# Minibinder mutations against a type III secretion chaperone

Target, a type III secretion system chaperone from Pseudomonadota: MQMSGQLFLTELARLLGAPQAEDSAVLYLTLAGDVQVTVSLETSGVESVLLYAELGGVPSGDAFLQDIGRANFLGAGTEGAVLALRPDDPVACLFRHVPTGVHCPDDCLPILKTFCEVATNWQQRIRTY

Starting binder, 63 residues: GIKVISTLSIKEIKKFIKRLKKAGLSDIQVKWVILISPNEEAMVELANKLLRRQGLPTIKLEN

A model of the two together, with the target as the first chain:
Amino acid sequence: MQMSGQLFLTELARLLGAPQAEDSAVLYLTLAGDVQVTVSLETSGVESVLLYAELGGVPSGDAFLQDIGRANFLGAGTEGAVLALRPDDPVACLFRHVPTGVHCPDDCLPILKTFCEVATNWQQRIRTY
Amino acid sequence: GIKVISTLSIKEIKKFIKRLKKAGLSDIQVKWVILISPNEEAMVELANKLLRRQGLPTIKLEN
Repeated sequence: MQMSGQLFLTELARLLGAPQAEDSAVLYLTLAGDVQVTVSLETSGVESVLLYAELGGVPSGDAFLQDIGRANFLGAGTEGAVLALRPDDPVACLFRHVPTGVHCPDDCLPILKTFCEVATNWQQRIRTY
Repeated sequence: GIKVISTLSIKEIKKFIKRLKKAGLSDIQVKWVILISPNEEAMVELANKLLRRQGLPTIKLEN
């Protein structure tokens, strides 16, 4: 049986120690006070939750852009997340859609931990250009 | 570990989307403003930055 995205986020918040987050559509998270990650309910198309993190300002030159292009190939460098640029500003971000029809909230904890690790690694890497 | 800083309810999200679109932000701008603004104060600050860039009137905190 498919769990609704709203119930999915409510249970995920409970697993993260915030049991009073009923009817949540967005969770704002932090890892060790450094990495900020947003988890947002997506109801258009396939019901899913969106994981989102900002990585930092886009370095000058082409090297970073080429590297994220290669890292996005089949998700090989991102553990299934997508590296992207914000449309309005030269800021890099990471996102991943997690379909709620094939995952339970317990599955999302290791996915979220991996997502945070990838985001941390790219936040550090972006500074090296 | 991973900690929840804050949350937004479905009701709050719908209210914010309506306000930001009425102010003149595009659908994609509204989406990422919400994604990176963990509270109304942060949301208004970022929205106003975008509105000023577009030459549009700013919005205020409600309540």

The binder's first strand pairs with the target's strand spanning Ala25 to Thr30. Its second helix lies across target Thr38, Leu50 and Tyr52, and its third reaches the loop bearing target Asp88 and Asp89.

All structures and binding changes here are computed, and none is confirmed by measurement. Each design mutates the incumbent, the best binder so far, and is compared with it.

## Lys3Glu and Lys31Tyr

Strand residue Lys3 pairs through its backbone with target Thr30, and Lys31, in helix 2, forms a salt bridge with target Glu42. The predicted verdict is greatly reduced binding. No reliable pose emerges. Tyrosine cannot replace the salt bridge, a possible cause, though neither mutation is isolated.

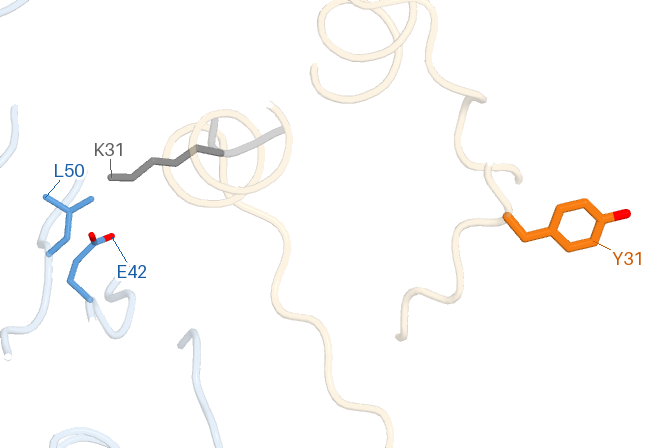
Lys31Tyr overlaid on the earlier pose near target Glu42 and Leu50, with the old side chain gray, the new orange and target residues blue. Each close-up shows one of several predicted models, with close polar atoms joined by dashes; the description keeps to bonds found in a majority of the models.

## Leu8Met and Lys31Arg

Strand residue Leu8 pairs with target Ala25 and Val26 and rests against Tyr28, while Lys31 bridges to target Glu42. This variant yields predicted affinity parity, so the incumbent stays. Both replacements keep these contacts, probably because they preserve hydrophobicity and positive charge, respectively.

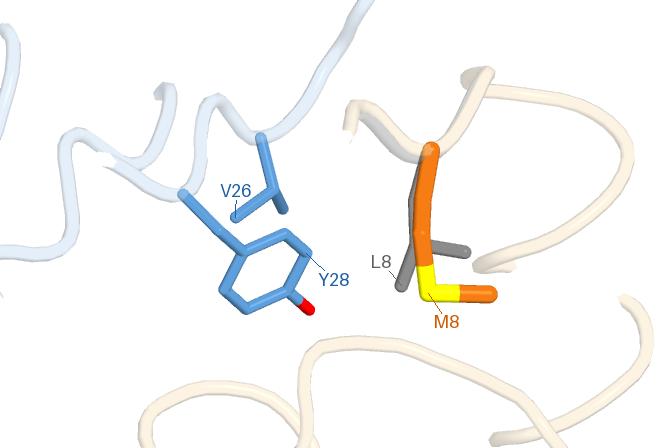
Leu8Met beside target Val26 and Tyr28.

## Val4Thr, Ile5Ser and Thr7Tyr

Along the strand, Val4 touches target Leu16, Ala18 and Leu29, Ile5 lies against target Tyr28 to Thr30, and Thr7 meets target Leu27. The mutations leave an about equally good binder in the prediction, and are not kept. Thr4 hydrogen-bonds to target Thr30, Ser5 makes little contact, and Tyr7 reaches target Gln20 and Ser24. New contacts may offset the lost hydrophobic packing.

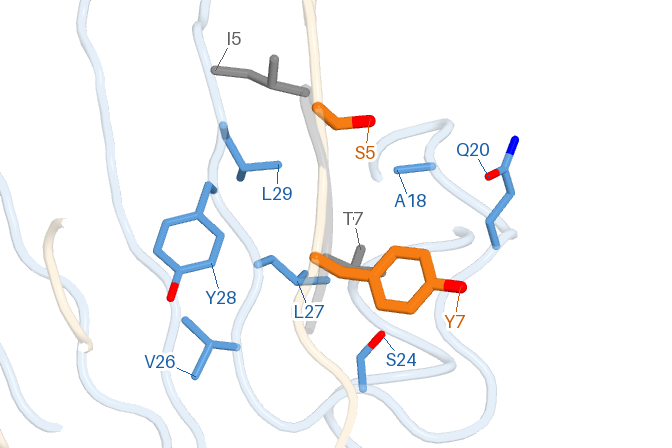
Thr7Tyr and Ile5Ser near target Gln20, Ser24 and Tyr28.

## Gly1Ser and Gln29Lys

Terminal Gly1 grazes target Thr30 to Ala32, and Gln29, in helix 2, hydrogen-bonds to target Asp88. With both mutations installed, the binder is expected to prove far inferior. The model finds no convincing pose. Lysine might seem suited to an aspartate, and no contacts are available to explain the result.

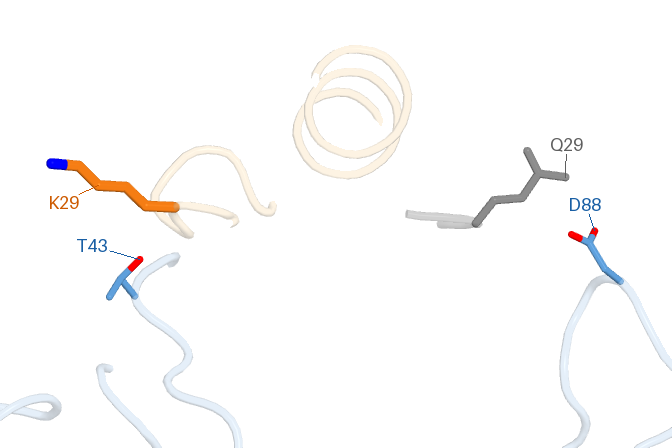
Gln29Lys overlaid on the earlier pose near target Thr43 and Asp88.

## Ile2Val and Arg53Ala

Strand residue Ile2 sits against target Leu16, Leu29 and Leu112. Arg53, in helix 3, bonds to target Asp88's backbone and pairs with Asp89. This variant is predicted to bind less tightly than the incumbent. Val2 touches target Leu16 and Leu31 but misses Leu29 and Leu112, and Ala53 has no lasting contact. Either shortening could be responsible.

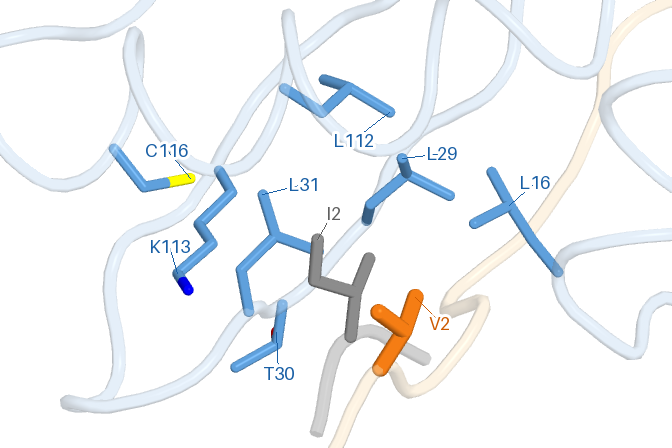
Ile2Val among target Leu16, Leu29, Leu31 and Leu112.

## Gly1Lys

Gly1 only brushes target Thr30 to Ala32. The computed verdict is essentially unchanged binding, and glycine stays. Lys1 is just as peripheral, suggesting that this side chain matters little.

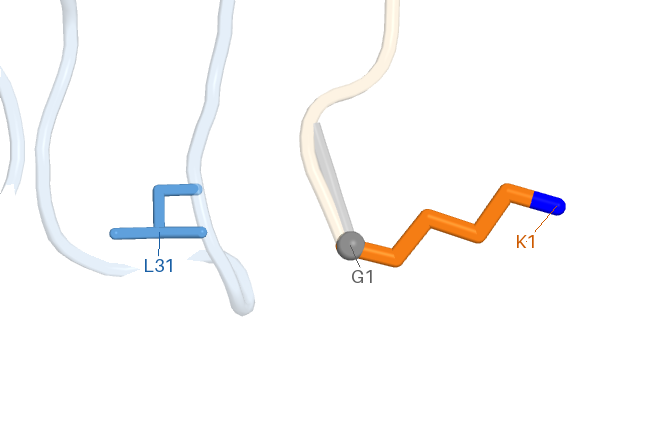
Gly1Lys beside target Leu31.

## Thr7Asn

Strand residue Thr7 leans on target Leu27. The variant brings a predicted affinity gain and becomes the incumbent. Asn7 touches target Ala21 and hydrogen-bonds to Ser24, so a neutral amide seems to suit this loop. Elsewhere, binder Gly1 pairs with target Ala32, binder Lys49 with target Asp89, and binder Leu50 meets target Asp88, which may also help.

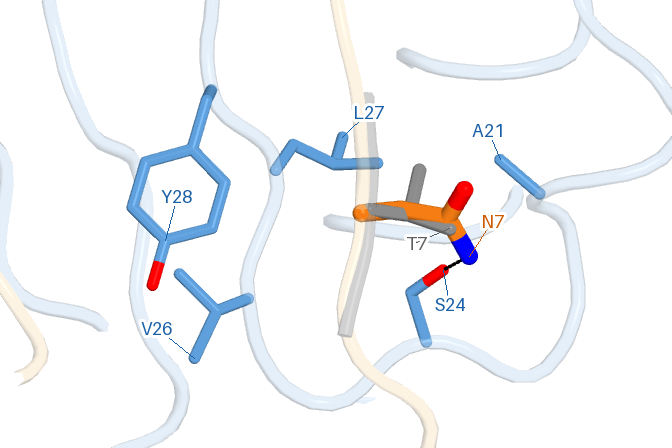
Thr7Asn near target Ala21, Ser24 and Leu27.

## Ser6Gly and Asn7Ile

Strand residue Ser6 pairs with target Tyr28, and Asn7 contacts target Ala21 and Ser24. The mutations leave a weaker predicted binder. Gly6 retains the backbone pairing, while Ile7 shifts to target Gln20 and Leu27. Losing the bond to Ser24 may contribute, though glycine could also loosen the strand.

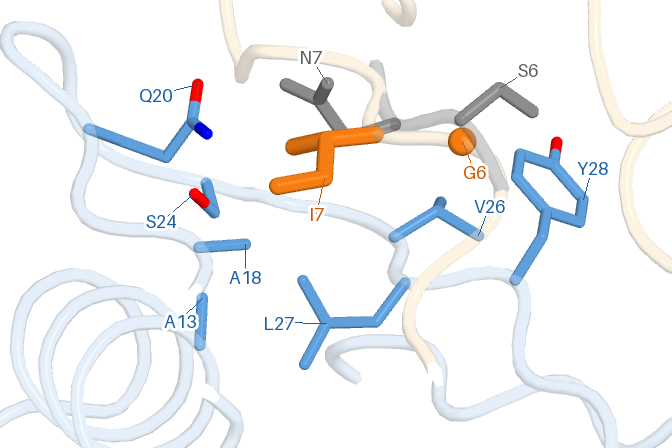
Asn7Ile and Ser6Gly near target Gln20, Ser24, Leu27 and Tyr28.

## Ile36Phe

Ile36, in helix 2, nestles against target Tyr52 and Glu54. With phenylalanine installed, the binder is modelled as inferior. Phe36 keeps target Tyr52 but trades Glu54 for Arg86 to Asp88. Binder Trp32 loses target Arg86, and binder Ile34 its bond to target Tyr28, suggesting that the rigid ring disturbs the helix's seating.

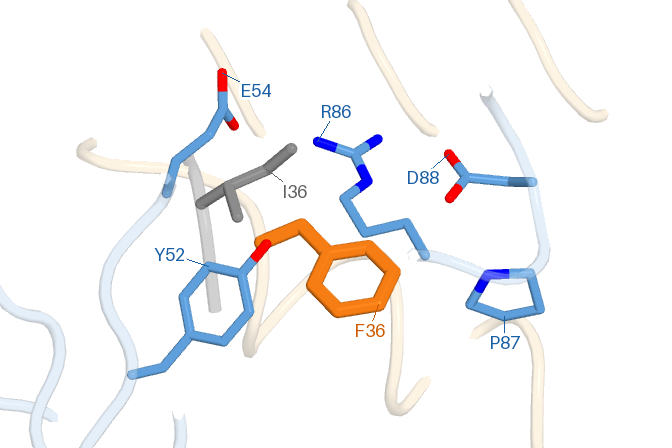
Ile36Phe among target Tyr52, Glu54 and Arg86 to Asp88.

## Asn7Asp and Ser37Thr

Asn7 hydrogen-bonds to target Ser24, and the backbone of loop residue Ser37 bonds to target Tyr28. This variant is expected to bind far less tightly than the incumbent. Both bonds survive, but the contacts gained earlier at binder Gly1, Lys49 and Leu50 disappear. Negative charge near an acidic target loop, or threonine's extra branch, could be the cause.

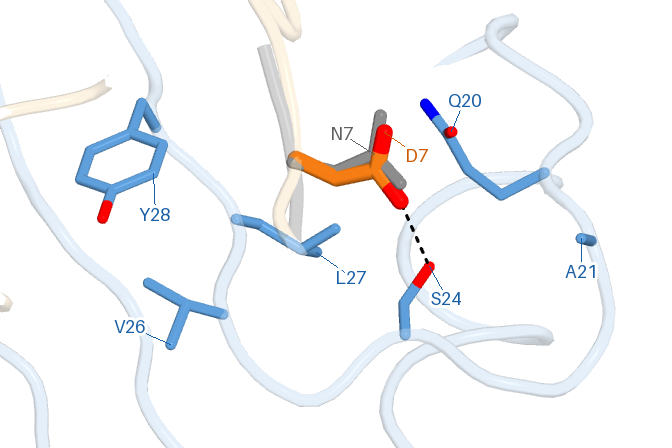
Asn7Asp near target Gln20, Ser24 and Leu27.

## Ser6Gly, Leu8Met and Ile13Arg

Ser6 and Leu8 pair with the target strand, and Ile13, in helix 1, touches target Ala25. The predicted verdict is improved binding, and all three carry forward. The strand pairing holds, with Met8 against target Val26. Arg13 keeps target Ala25 and adds hydrogen bonds to Ser40 and the Leu41 backbone. Its long polar reach is a plausible explanation, although it is never tested alone.

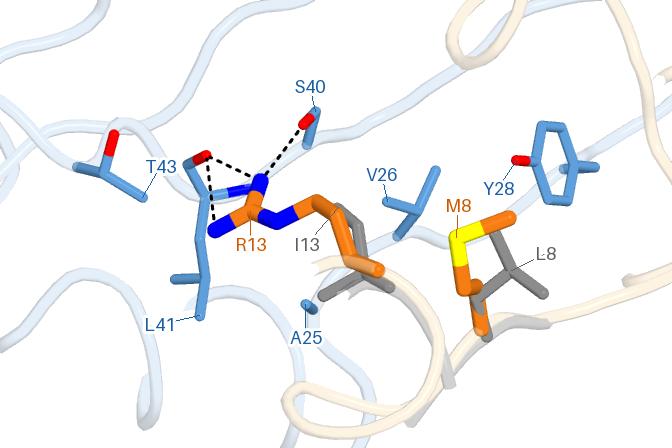
Leu8Met and Ile13Arg near target Ala25, Val26, Ser40 and Leu41.

## Ile2Arg and Ile10Leu

Ile2 contacts target Leu16, Leu29, Leu31 and Leu112, and Ile10, in helix 1, touches target Ala25. The variant shows a large predicted affinity loss. Leu10 keeps target Ala25 and adds Gln6, whereas Arg2 loses target Leu29 and Leu112. Placing a charge among leucines is the likelier problem.

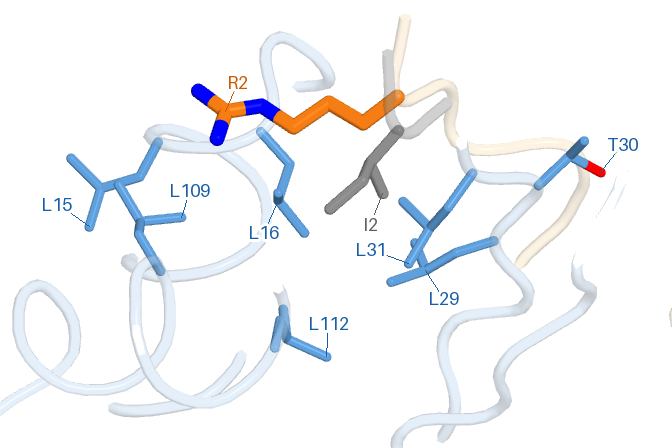
Ile2Arg among target Leu16, Leu29, Leu31 and Leu112.

## Ser9Thr and Ile36Met

Loop residue Ser9 skims target Asp23 to Ala25, and Ile36 lies against target Tyr52 and Glu54. The pair leaves a stronger predicted binder, which becomes the incumbent. Both positions keep their partners, so contacts do not explain the gain. Flexible methionine may fit where phenylalanine does not, but Thr9 could also contribute.

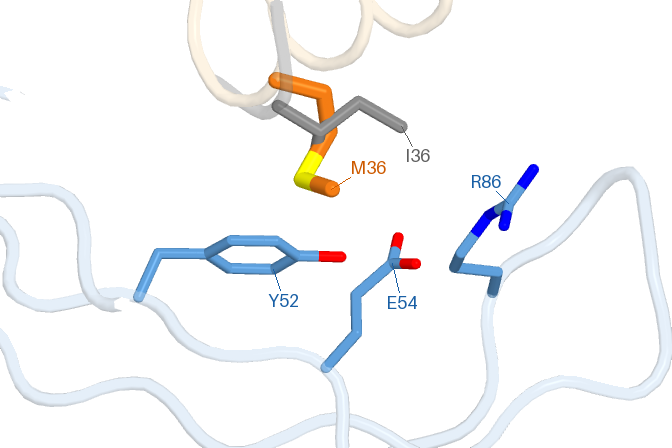
Ile36Met beside target Tyr52, Glu54 and Arg86.

## Lys3Glu, Asn7Ile and Trp32Arg

Lys3 pairs with target Thr30, and Asn7 bonds to target Ser24. Trp32, in helix 2, bonds to target Glu54 and rests on Arg86. With these mutations installed, the binder is expected to prove roughly equivalent, so the incumbent stays. Glu3 keeps its pairing, and Ile7 again loses the Ser24 bond. Arg32 forms salt bridges with target Glu54 and Asp89 but sits near the like-charged Arg86. Gains and losses may cancel. Tolerance of Glu3 here points toward Lys31Tyr in the first design.

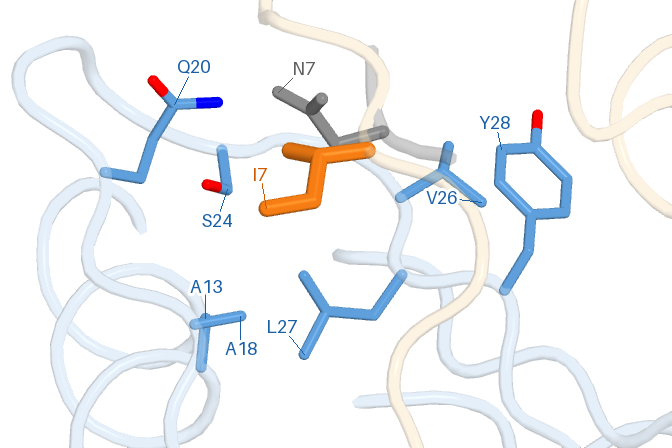
Asn7Ile near target Gln20, Ser24 and Leu27.

## Gln29Glu, Leu35Glu and Arg53Ala

Gln29 now only grazes target Asp88, and Arg53 pairs with target Asp89. Leu35, in helix 2, bonds through its backbone to target Thr38 and packs against Thr38, Leu50 and Tyr52. This variant is predicted to bind far less tightly. Glu29 and Ala53 make no stable contact, while Glu35 retains only target Leu50 and approaches Glu42. Lost packing and added negative charge on an acidic surface probably combine.

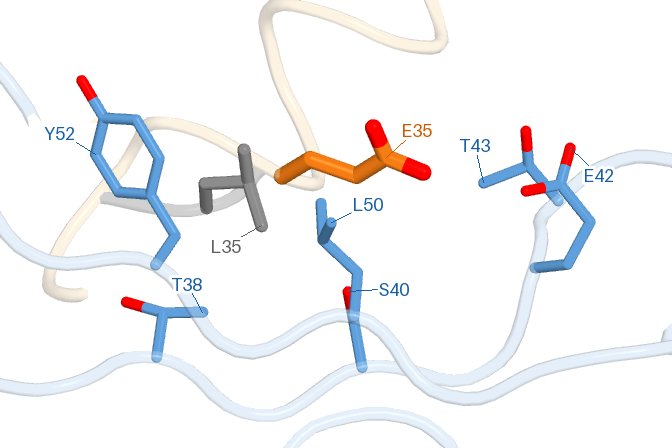
Leu35Glu among target Thr38, Glu42, Leu50 and Tyr52.

## Gly1Ser

Gly1 lies loosely beside target Thr30 to Ala32. The modelled verdict is about unchanged binding, and glycine stays. Ser1 pairs with target Ala32's backbone to little apparent benefit. This tolerance suggests that Gln29Lys drives the earlier loss involving Gly1Ser.

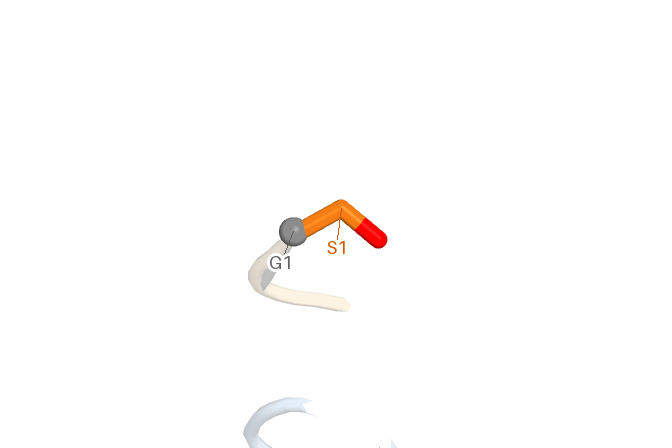
Gly1Ser, with no target residue close enough to be drawn.

## Asn7Ile, Thr9Phe and Leu35Asn

Asn7 bonds to target Ser24, Thr9 skims target Asp23 to Ala25, and Leu35 packs against target Thr38, Leu50 and Tyr52. The variant gives a large predicted affinity loss. Ile7 gives up the hydrogen bond, Phe9 meets target Ala21 and Glu22, and Asn35 hardly engages the target. Binder Arg13 and Trp32 also lose their hydrogen bonds. A polar residue at 35 is again suspect, though not isolated.

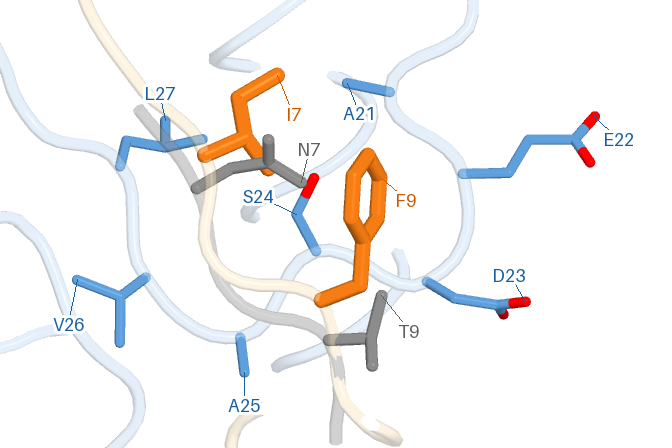
Asn7Ile and Thr9Phe along target Ala21 to Leu27.

## Thr9Ala and Ile34Met

Thr9 brushes target Asp23 to Ala25, and the backbone of Ile34, in helix 2, bonds to target Tyr28. The mutations leave a much weaker predicted binder. Local contacts persist, but binder Met8 loses target Tyr28, binder Trp32 its bond to target Glu54, and binder Arg53 its bridge to target Asp89. Altered packing within the binder may shift the interface.

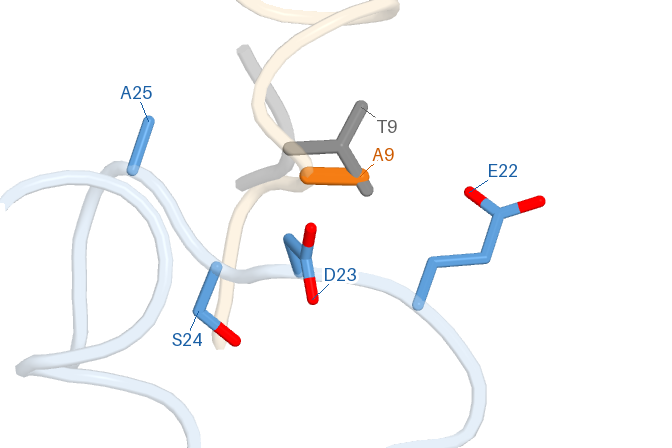
Thr9Ala beside target Glu22 to Ala25.

## What the target wants

The best design carries Ser6Gly, Thr7Asn, Leu8Met, Ser9Thr, Ile13Arg and Ile36Met. It has a confidently modelled interface and is predicted to bind far better than the start.

Final sequence: GIKVIGNMTIKERKKFIKRLKKAGLSDIQVKWVILMSPNEEAMVELANKLLRRQGLPTIKLEN

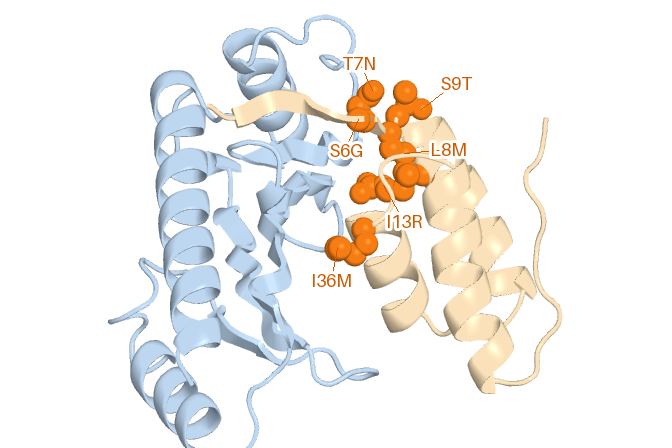
The final complex, with the target pale blue, the binder pale orange and side chains that differ from the start as orange spheres.

The predictions favor a binder strand paired with target Ala25 to Thr30, with isoleucine at 2 against the target's leucines and a neutral hydrogen-bonding asparagine at 7 beside target Ser24. In helix 2 they favor leucine at 35 and flexible methionine at 36, both against target Tyr52. Around this core, they favor arginine at 13 reaching target Ser40 and Leu41, lysine or arginine at 31 facing target Glu42, and arginine at 53 facing target Asp89. Position 1 appears permissive.

They disfavor an aromatic ring at 36. On less direct evidence from combined mutations, they also disfavor shortening or charging position 2, polar side chains at 35, lysine at 29, removing the positive charge at 31 or 53, and the pairs Asn7Asp with Ser37Thr and Thr9Ala with Ile34Met.